Researcher: The target is an acyl carrier protein from Actinomycetes: MSTHDMDELVRGALHEIAPEADLRGLAPADDLRETLGLDSLDFLQLVEVLSERTGVRIDEDDYPRLDTLAGTVEFLTSAPQRS

The starting nanobody, numbered sequentially like the target, is: QVQLQESGGGLVQPGGSLRLSCSASGSTSSIAIIGWYRQALGKQRELVANIIGESYIDYIDSVKGRFTISRDNAKNMVYLQMNSLKPEDTAVYFCNAGARVPGRFLEYTKYWGQGTQVTVSS

Modeller: All structures here are modelled, so every effect on binding is a prediction rather than a measurement.

Researcher: The binder's Tyr56, in CDR2, rests against target Tyr63 and Pro64. Does Y56Q strengthen or weaken the complex?

Modeller: It is predicted to weaken it. No reliable binding pose emerges, so new contacts can't be described. Flexible, polar glutamine may substitute poorly for a ring beside those two cyclic side chains.

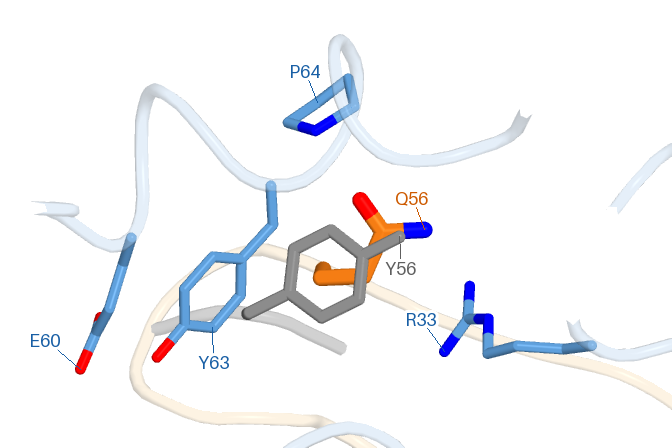
Y56Q near target Tyr63 and Pro64, with the old side chain gray, the new one orange and target residues blue. Throughout, dashed lines are the polar contacts of just the one model drawn; the text counts only contacts that most of the models share.

Researcher: Binder Gly98, in CDR3, makes no consistent contact. How does G98V change affinity?

Modeller: It probably raises it greatly. Val98 meets target Leu41, and binder Phe105 adds contact with target Glu48. Valine likely fills empty space beside a hydrophobic side chain. This candidate becomes the running best.

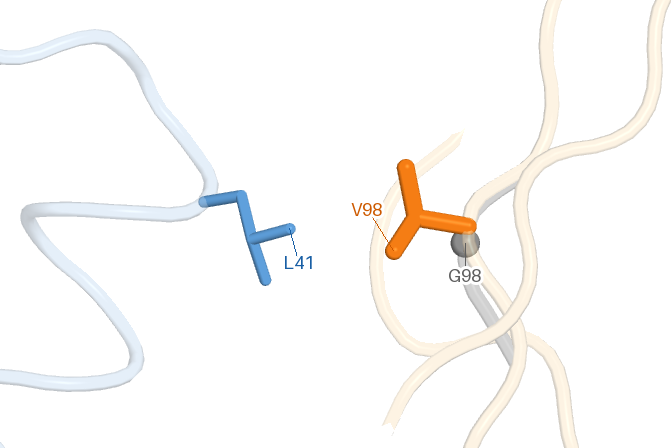
G98V beside target Leu41.

Researcher: In CDR2, binder Ile52 now lies against target Ser40. Is I52L an upgrade over the running best?

Modeller: No, it's a predicted downgrade. Leucine keeps Ser40 and also reaches target Phe43, so the contacts don't explain the loss.

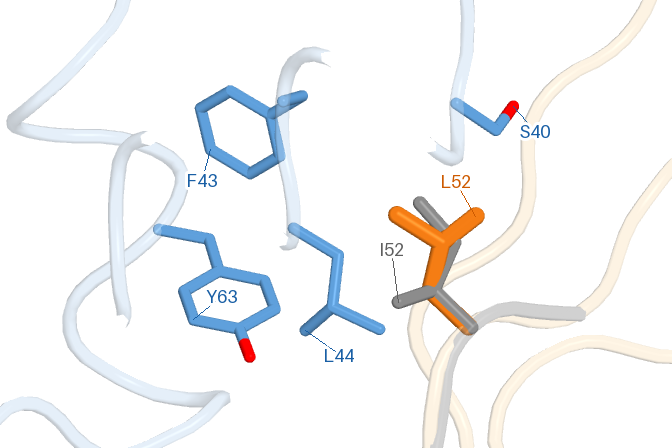
I52L with target Ser40, Phe43, Leu44 and Tyr63.

Researcher: Take I33V/G53L/Y56Q/D58N. Binder Ile33, in CDR1, covers target Ser40, Leu41 and Leu44. In CDR2, Gly53 grazes target Glu60, Tyr56 meets Tyr63 and Pro64, and Asp58 forms a salt bridge with Arg33 and a hydrogen bond with Ser40. Does this variant hold on more tightly?

Modeller: Seemingly not; its predicted grip loosens sharply. Leu53 reaches target Leu44, Glu60 and Tyr63, but Val33 loses both leucines, Gln56 loses Pro64, and neutral Asn58 only brushes Ser40. Those losses may outweigh the gain, though no single mutation can be blamed.

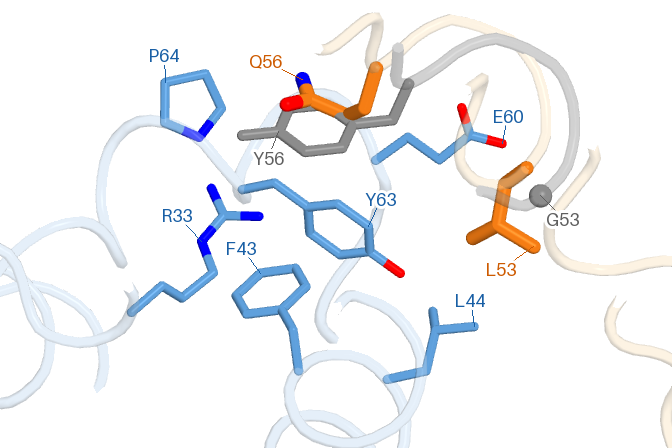
Y56Q and G53L among target Leu44, Glu60, Tyr63 and Pro64.

Researcher: Binder Thr109, in CDR3, has no lasting contact with the target. Is T109D likely to gain or lose affinity?

Modeller: Likely neither; predicted affinity holds. Aspartate makes no lasting contact either, which may be why its charge matters little. Thr109 stays.

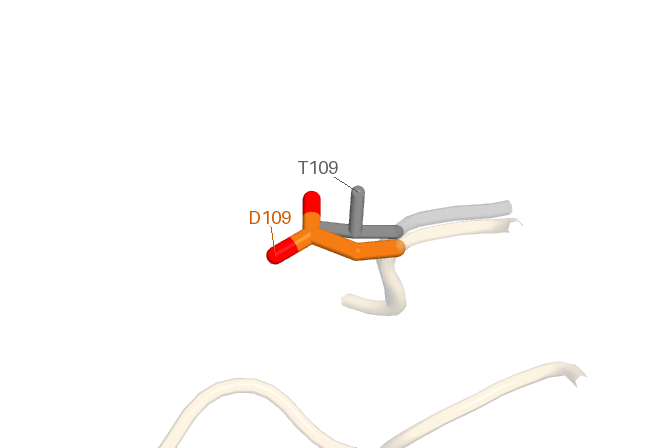
T109D, with no target residue close enough to draw.

Researcher: Consider I33L/E54D/S55F/L106I. Binder Ile33 covers target Ser40, Leu41 and Leu44. CDR2's Glu54 and Ser55 hydrogen-bond to target Glu60, while CDR3's Leu106 lies against target Gln45 and Val49. Does this strengthen or weaken the complex?

Modeller: It weakens the modelled complex considerably. Leu33 loses target Leu44, and Ile106 shifts its packing from Gln45 to Glu48. Phe55 touches target Glu60 and Asp61 but gives up serine's side-chain hydrogen bond. Asp54 puts negative charge near Glu60, so repulsion may contribute.

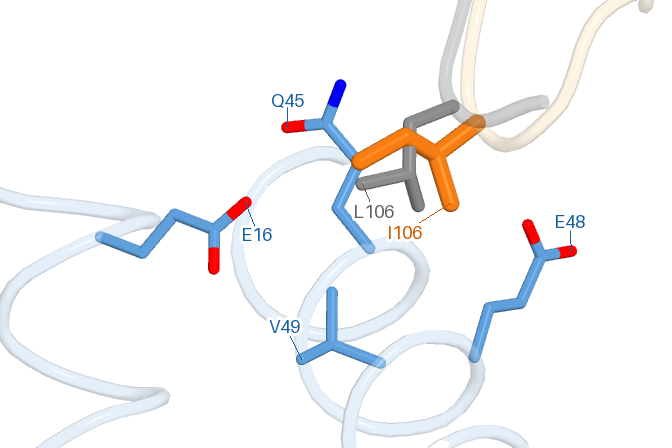
L106I with target Gln45, Glu48 and Val49.

Researcher: In I52L/G53A/Y56F/F105R, the original binder residues touch these target partners: Ile52 meets Ser40, Gly53 skims Glu60, Tyr56 meets Tyr63 and Pro64, and CDR3's Phe105 lies across Glu48 and Glu52. How does affinity change?

Modeller: It probably falls. Leu52 and Ala53 gain no partners, and Phe56 loses Pro64. Arg105 forms salt bridges with target Glu16 and Glu52, but such pairs compete with water and may not repay the lost packing.

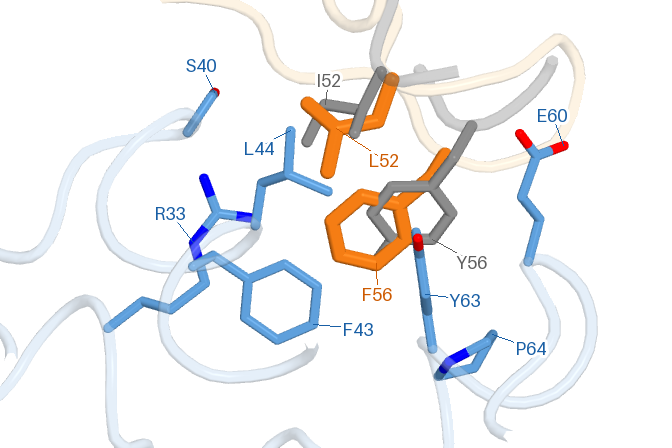
Y56F and I52L near target Ser40, Tyr63 and Pro64.

Researcher: Is F105L alone, replacing the ring on target Glu48 and Glu52, an upgrade?

Modeller: No, the prediction is a downgrade. Leucine loses Glu48 and hardly reaches Glu52. In this setting, the broad ring may cover the glutamates' carbon stems better.

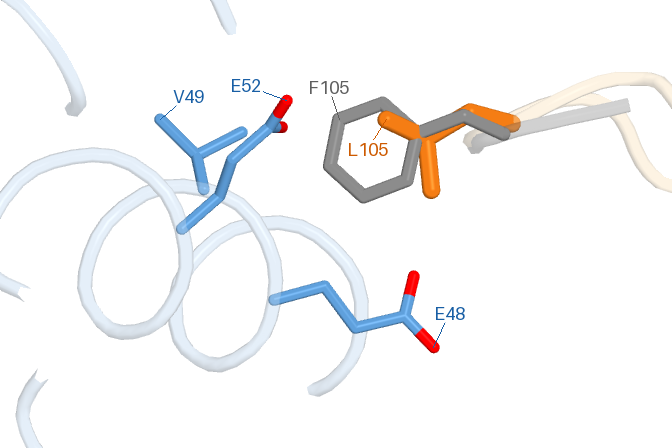
F105L facing target Glu48, Val49 and Glu52.

Researcher: F105M replaces that same ring. Does this variant hold the target more tightly?

Modeller: Seemingly not; its modelled grip loosens. Methionine reaches both glutamates, so keeping the partners isn't enough. Phenylalanine's flatness and rigidity may matter here.

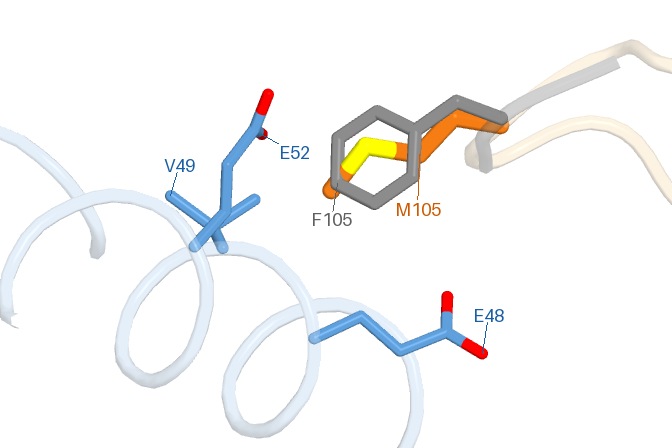
F105M facing target Glu48, Val49 and Glu52.

Researcher: I33L alone changes the binder residue covering target Ser40, Leu41 and Leu44. Is it likely to gain or lose affinity?

Modeller: It is expected to lose affinity. Leucine keeps all three partners, leaving the result unexplained by contacts. Isoleucine's branching close to the backbone may simply fit better.

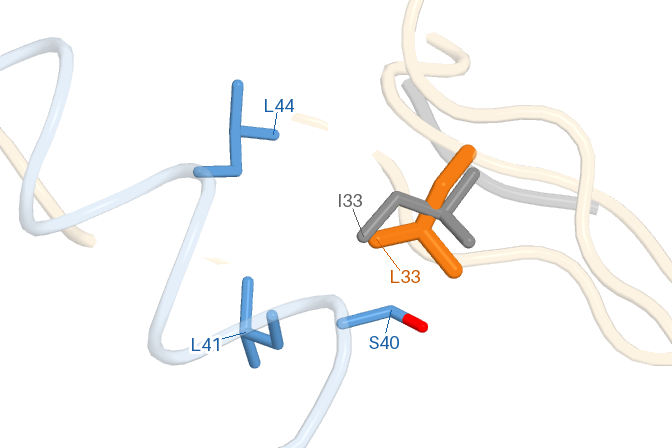
I33L against target Ser40, Leu41 and Leu44.

Researcher: Now E54N/Y56I/F105K/Y108T. Binder Glu54's backbone bonds to target Glu60, Tyr56 meets Tyr63 and Pro64, and Phe105 covers Glu48 and Glu52. CDR3's Tyr108 spans target Leu41, Leu44 and Gln45 and hydrogen-bonds to Glu48. Does this strengthen or weaken the complex?

Modeller: It is predicted to weaken it greatly. Ile56 meets target Phe43 and Tyr63, and Lys105 pairs with Glu52, but binder positions 54 and 55 lose their bonds to Glu60. Little Thr108 makes no stable contact. Losing tyrosine's combined packing and hydrogen bonding is a plausible cause, though it isn't isolated.

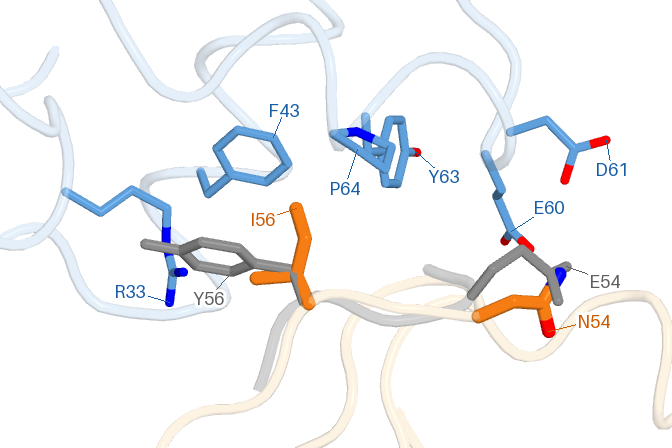
Y56I and E54N near target Phe43, Glu60 and Tyr63, with the old binder superimposed on the new pose.

Researcher: Take I52L/Y56V/F105L/K110Y. Binder Ile52 touches target Ser40, Tyr56 meets Tyr63 and Pro64, Phe105 covers Glu48 and Glu52, and CDR3's Lys110 grazes Leu41. How does affinity change?

Modeller: It probably rises, and all four mutations join the running best. Leu52 now contacts target Ser40, Phe43, Leu44 and Tyr63, while Val56 contacts Arg33, Ser40, Phe43 and Tyr63. Leu105 keeps both glutamates, and Tyr110 only grazes Leu41. Binder Ala32 gains target Leu44, and Asp58 gains Asp39 and Ser40's backbone, although Asn50's hydrogen bond to Ser40 and the backbone bonds to Glu60 disappear.

I52L and F105L each lowered predicted affinity alone, so context matters. Perhaps the smaller Val56 lets CDR2 settle against the hydrophobic patch, but no one mutation can take the credit.

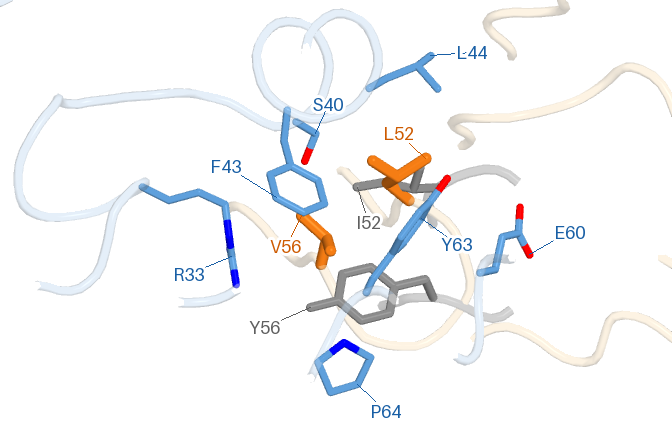
I52L and Y56V among target Arg33, Ser40, Phe43, Leu44 and Tyr63.

Researcher: Binder Ala32 and Ile33 share target Leu44, with Ile33 also covering Ser40 and Leu41. Val56 touches target Arg33, Ser40, Phe43 and Tyr63, and CDR3's Arg100 forms a salt bridge with Glu48. Is A32G/I33Q/V56A/R100S an upgrade?

Modeller: No, it's a large predicted downgrade. Gly32 and Ala56 scarcely touch the target, Gln33 trades packing for hydrogen bonds to Ser40 and Leu41's backbone, and Ser100 offers Glu48 only a hydrogen bond. Salt bridges appear from binder Asp58 to target Arg33 and binder Arg71 to target Glu60, but apparently can't replace the hydrophobic contact.

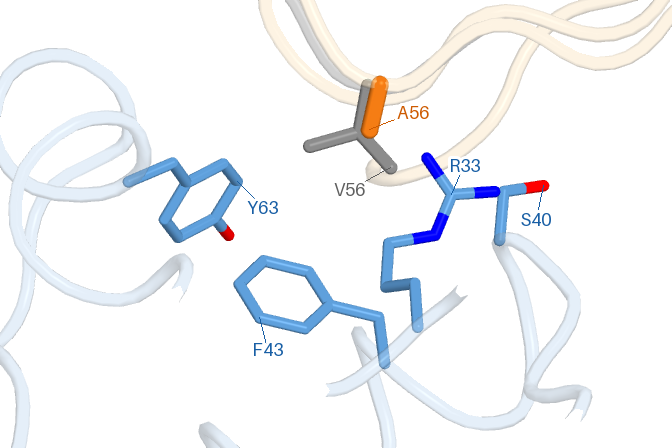
V56A with target Arg33, Ser40, Phe43 and Tyr63.

Researcher: In CDR2, binder Asn50 brushes target Ser40, Leu52 sits against Ser40, Phe43, Leu44 and Tyr63, and Gly53 skims Glu60. Binder Leu106 covers target Gln45 and Val49. Does N50R/L52H/G53A/L106V hold on more tightly?

Modeller: Seemingly not; its computed grip is much looser. Arg50 forms a salt bridge with target Asp39, and Ala53 meets Glu60 and Tyr63. However, His52 loses Ser40 and Phe43 while hydrogen-bonding to Tyr63, Val106 loses Val49, and binder Asp58 sits near the like-charged Asp39. Again, polar gains may not offset lost packing.

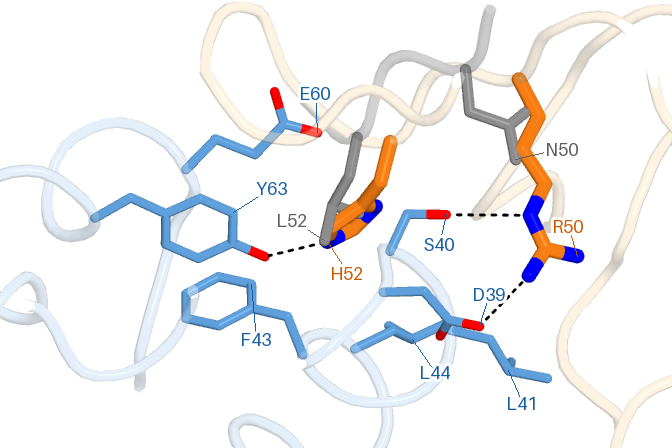
L52H and N50R near target Asp39, Ser40, Phe43 and Tyr63.

Researcher: Binder Ser55 now only lightly touches target Tyr63 and Pro64. Is S55L likely to gain or lose affinity?

Modeller: The prediction is a loss. Leucine settles against Pro64, but binder Leu52 loses target Ser40. The added bulk may nudge CDR2 out of position.

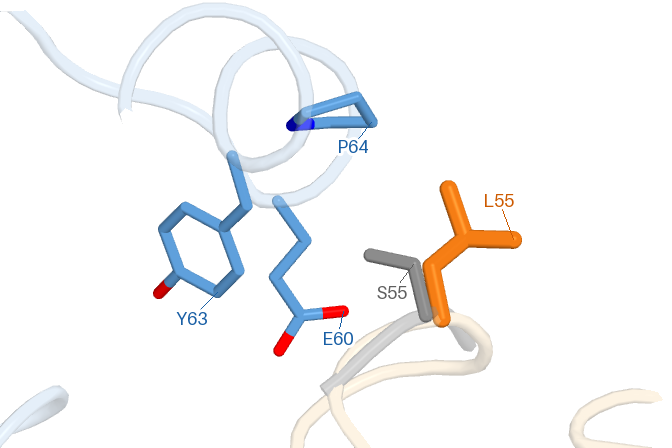
S55L beside target Glu60, Tyr63 and Pro64.

Researcher: Binder Leu52 sits in the patch around target Phe43, Ser55 brushes Tyr63 and Pro64, Asp58 touches Asp39 and hydrogen-bonds to Ser40, and Leu105 covers Glu48 and Glu52. Does L52I/S55P/D58G/L105E strengthen or weaken the complex?

Modeller: It is predicted to weaken it severely, leaving no trustworthy pose. Proline could distort CDR2, glycine can't make aspartate's side-chain bonds, and Glu105 would face two target glutamates, but these remain guesses.

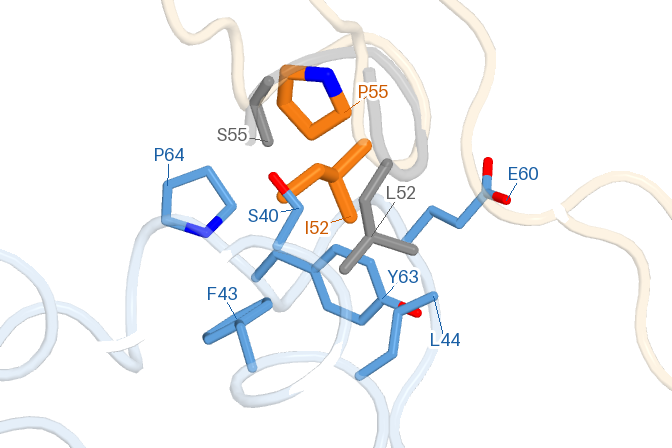
L52I and S55P near target Phe43, Leu44, Tyr63 and Pro64.

Researcher: Which design is best overall?

Modeller: The one carrying I52L/Y56V/G98V/F105L/K110Y. It is predicted to bind far better than the start, with a confidently modelled interface. Its sequence is: QVQLQESGGGLVQPGGSLRLSCSASGSTSSIAIIGWYRQALGKQRELVANILGESVIDYIDSVKGRFTISRDNAKNMVYLQMNSLKPEDTAVYFCNAVARVPGRLLEYTYYWGQGTQVTVSS

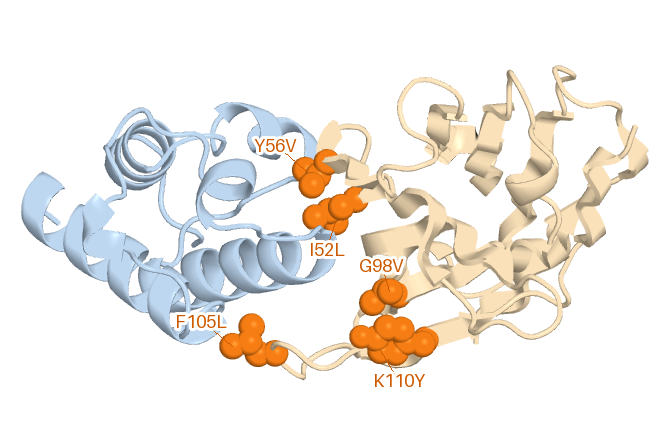
The final complex, with the target pale blue, the binder pale orange and side chains that differ from the start as orange spheres.

Researcher: What does this target want from a binder?

Modeller: The predictions favor close hydrophobic cover of the helical surface formed by target Leu41, Phe43, Leu44 and Tyr63. On the binder, that means Ala32 and Ile33 in CDR1, with Leu52 and Val56 together in CDR2. Valine in place of Gly98 gives the clearest single predicted gain.

In CDR3, they favor Tyr108 spanning target Leu41, Leu44, Gln45 and Glu48, and Leu106 on Gln45 and Val49. Position 105 suits a nonpolar side chain over target Glu48 and Glu52: phenylalanine originally, or leucine within the final combination. The key polar links run from binder Arg100 to target Glu48 and from binder Asp58 to target Ser40.

The predictions argue against leucine at binder position 33 or 55, against combinations that trade packing for polar contacts, and, more tentatively, against crowding the target's acidic residues with negative charge.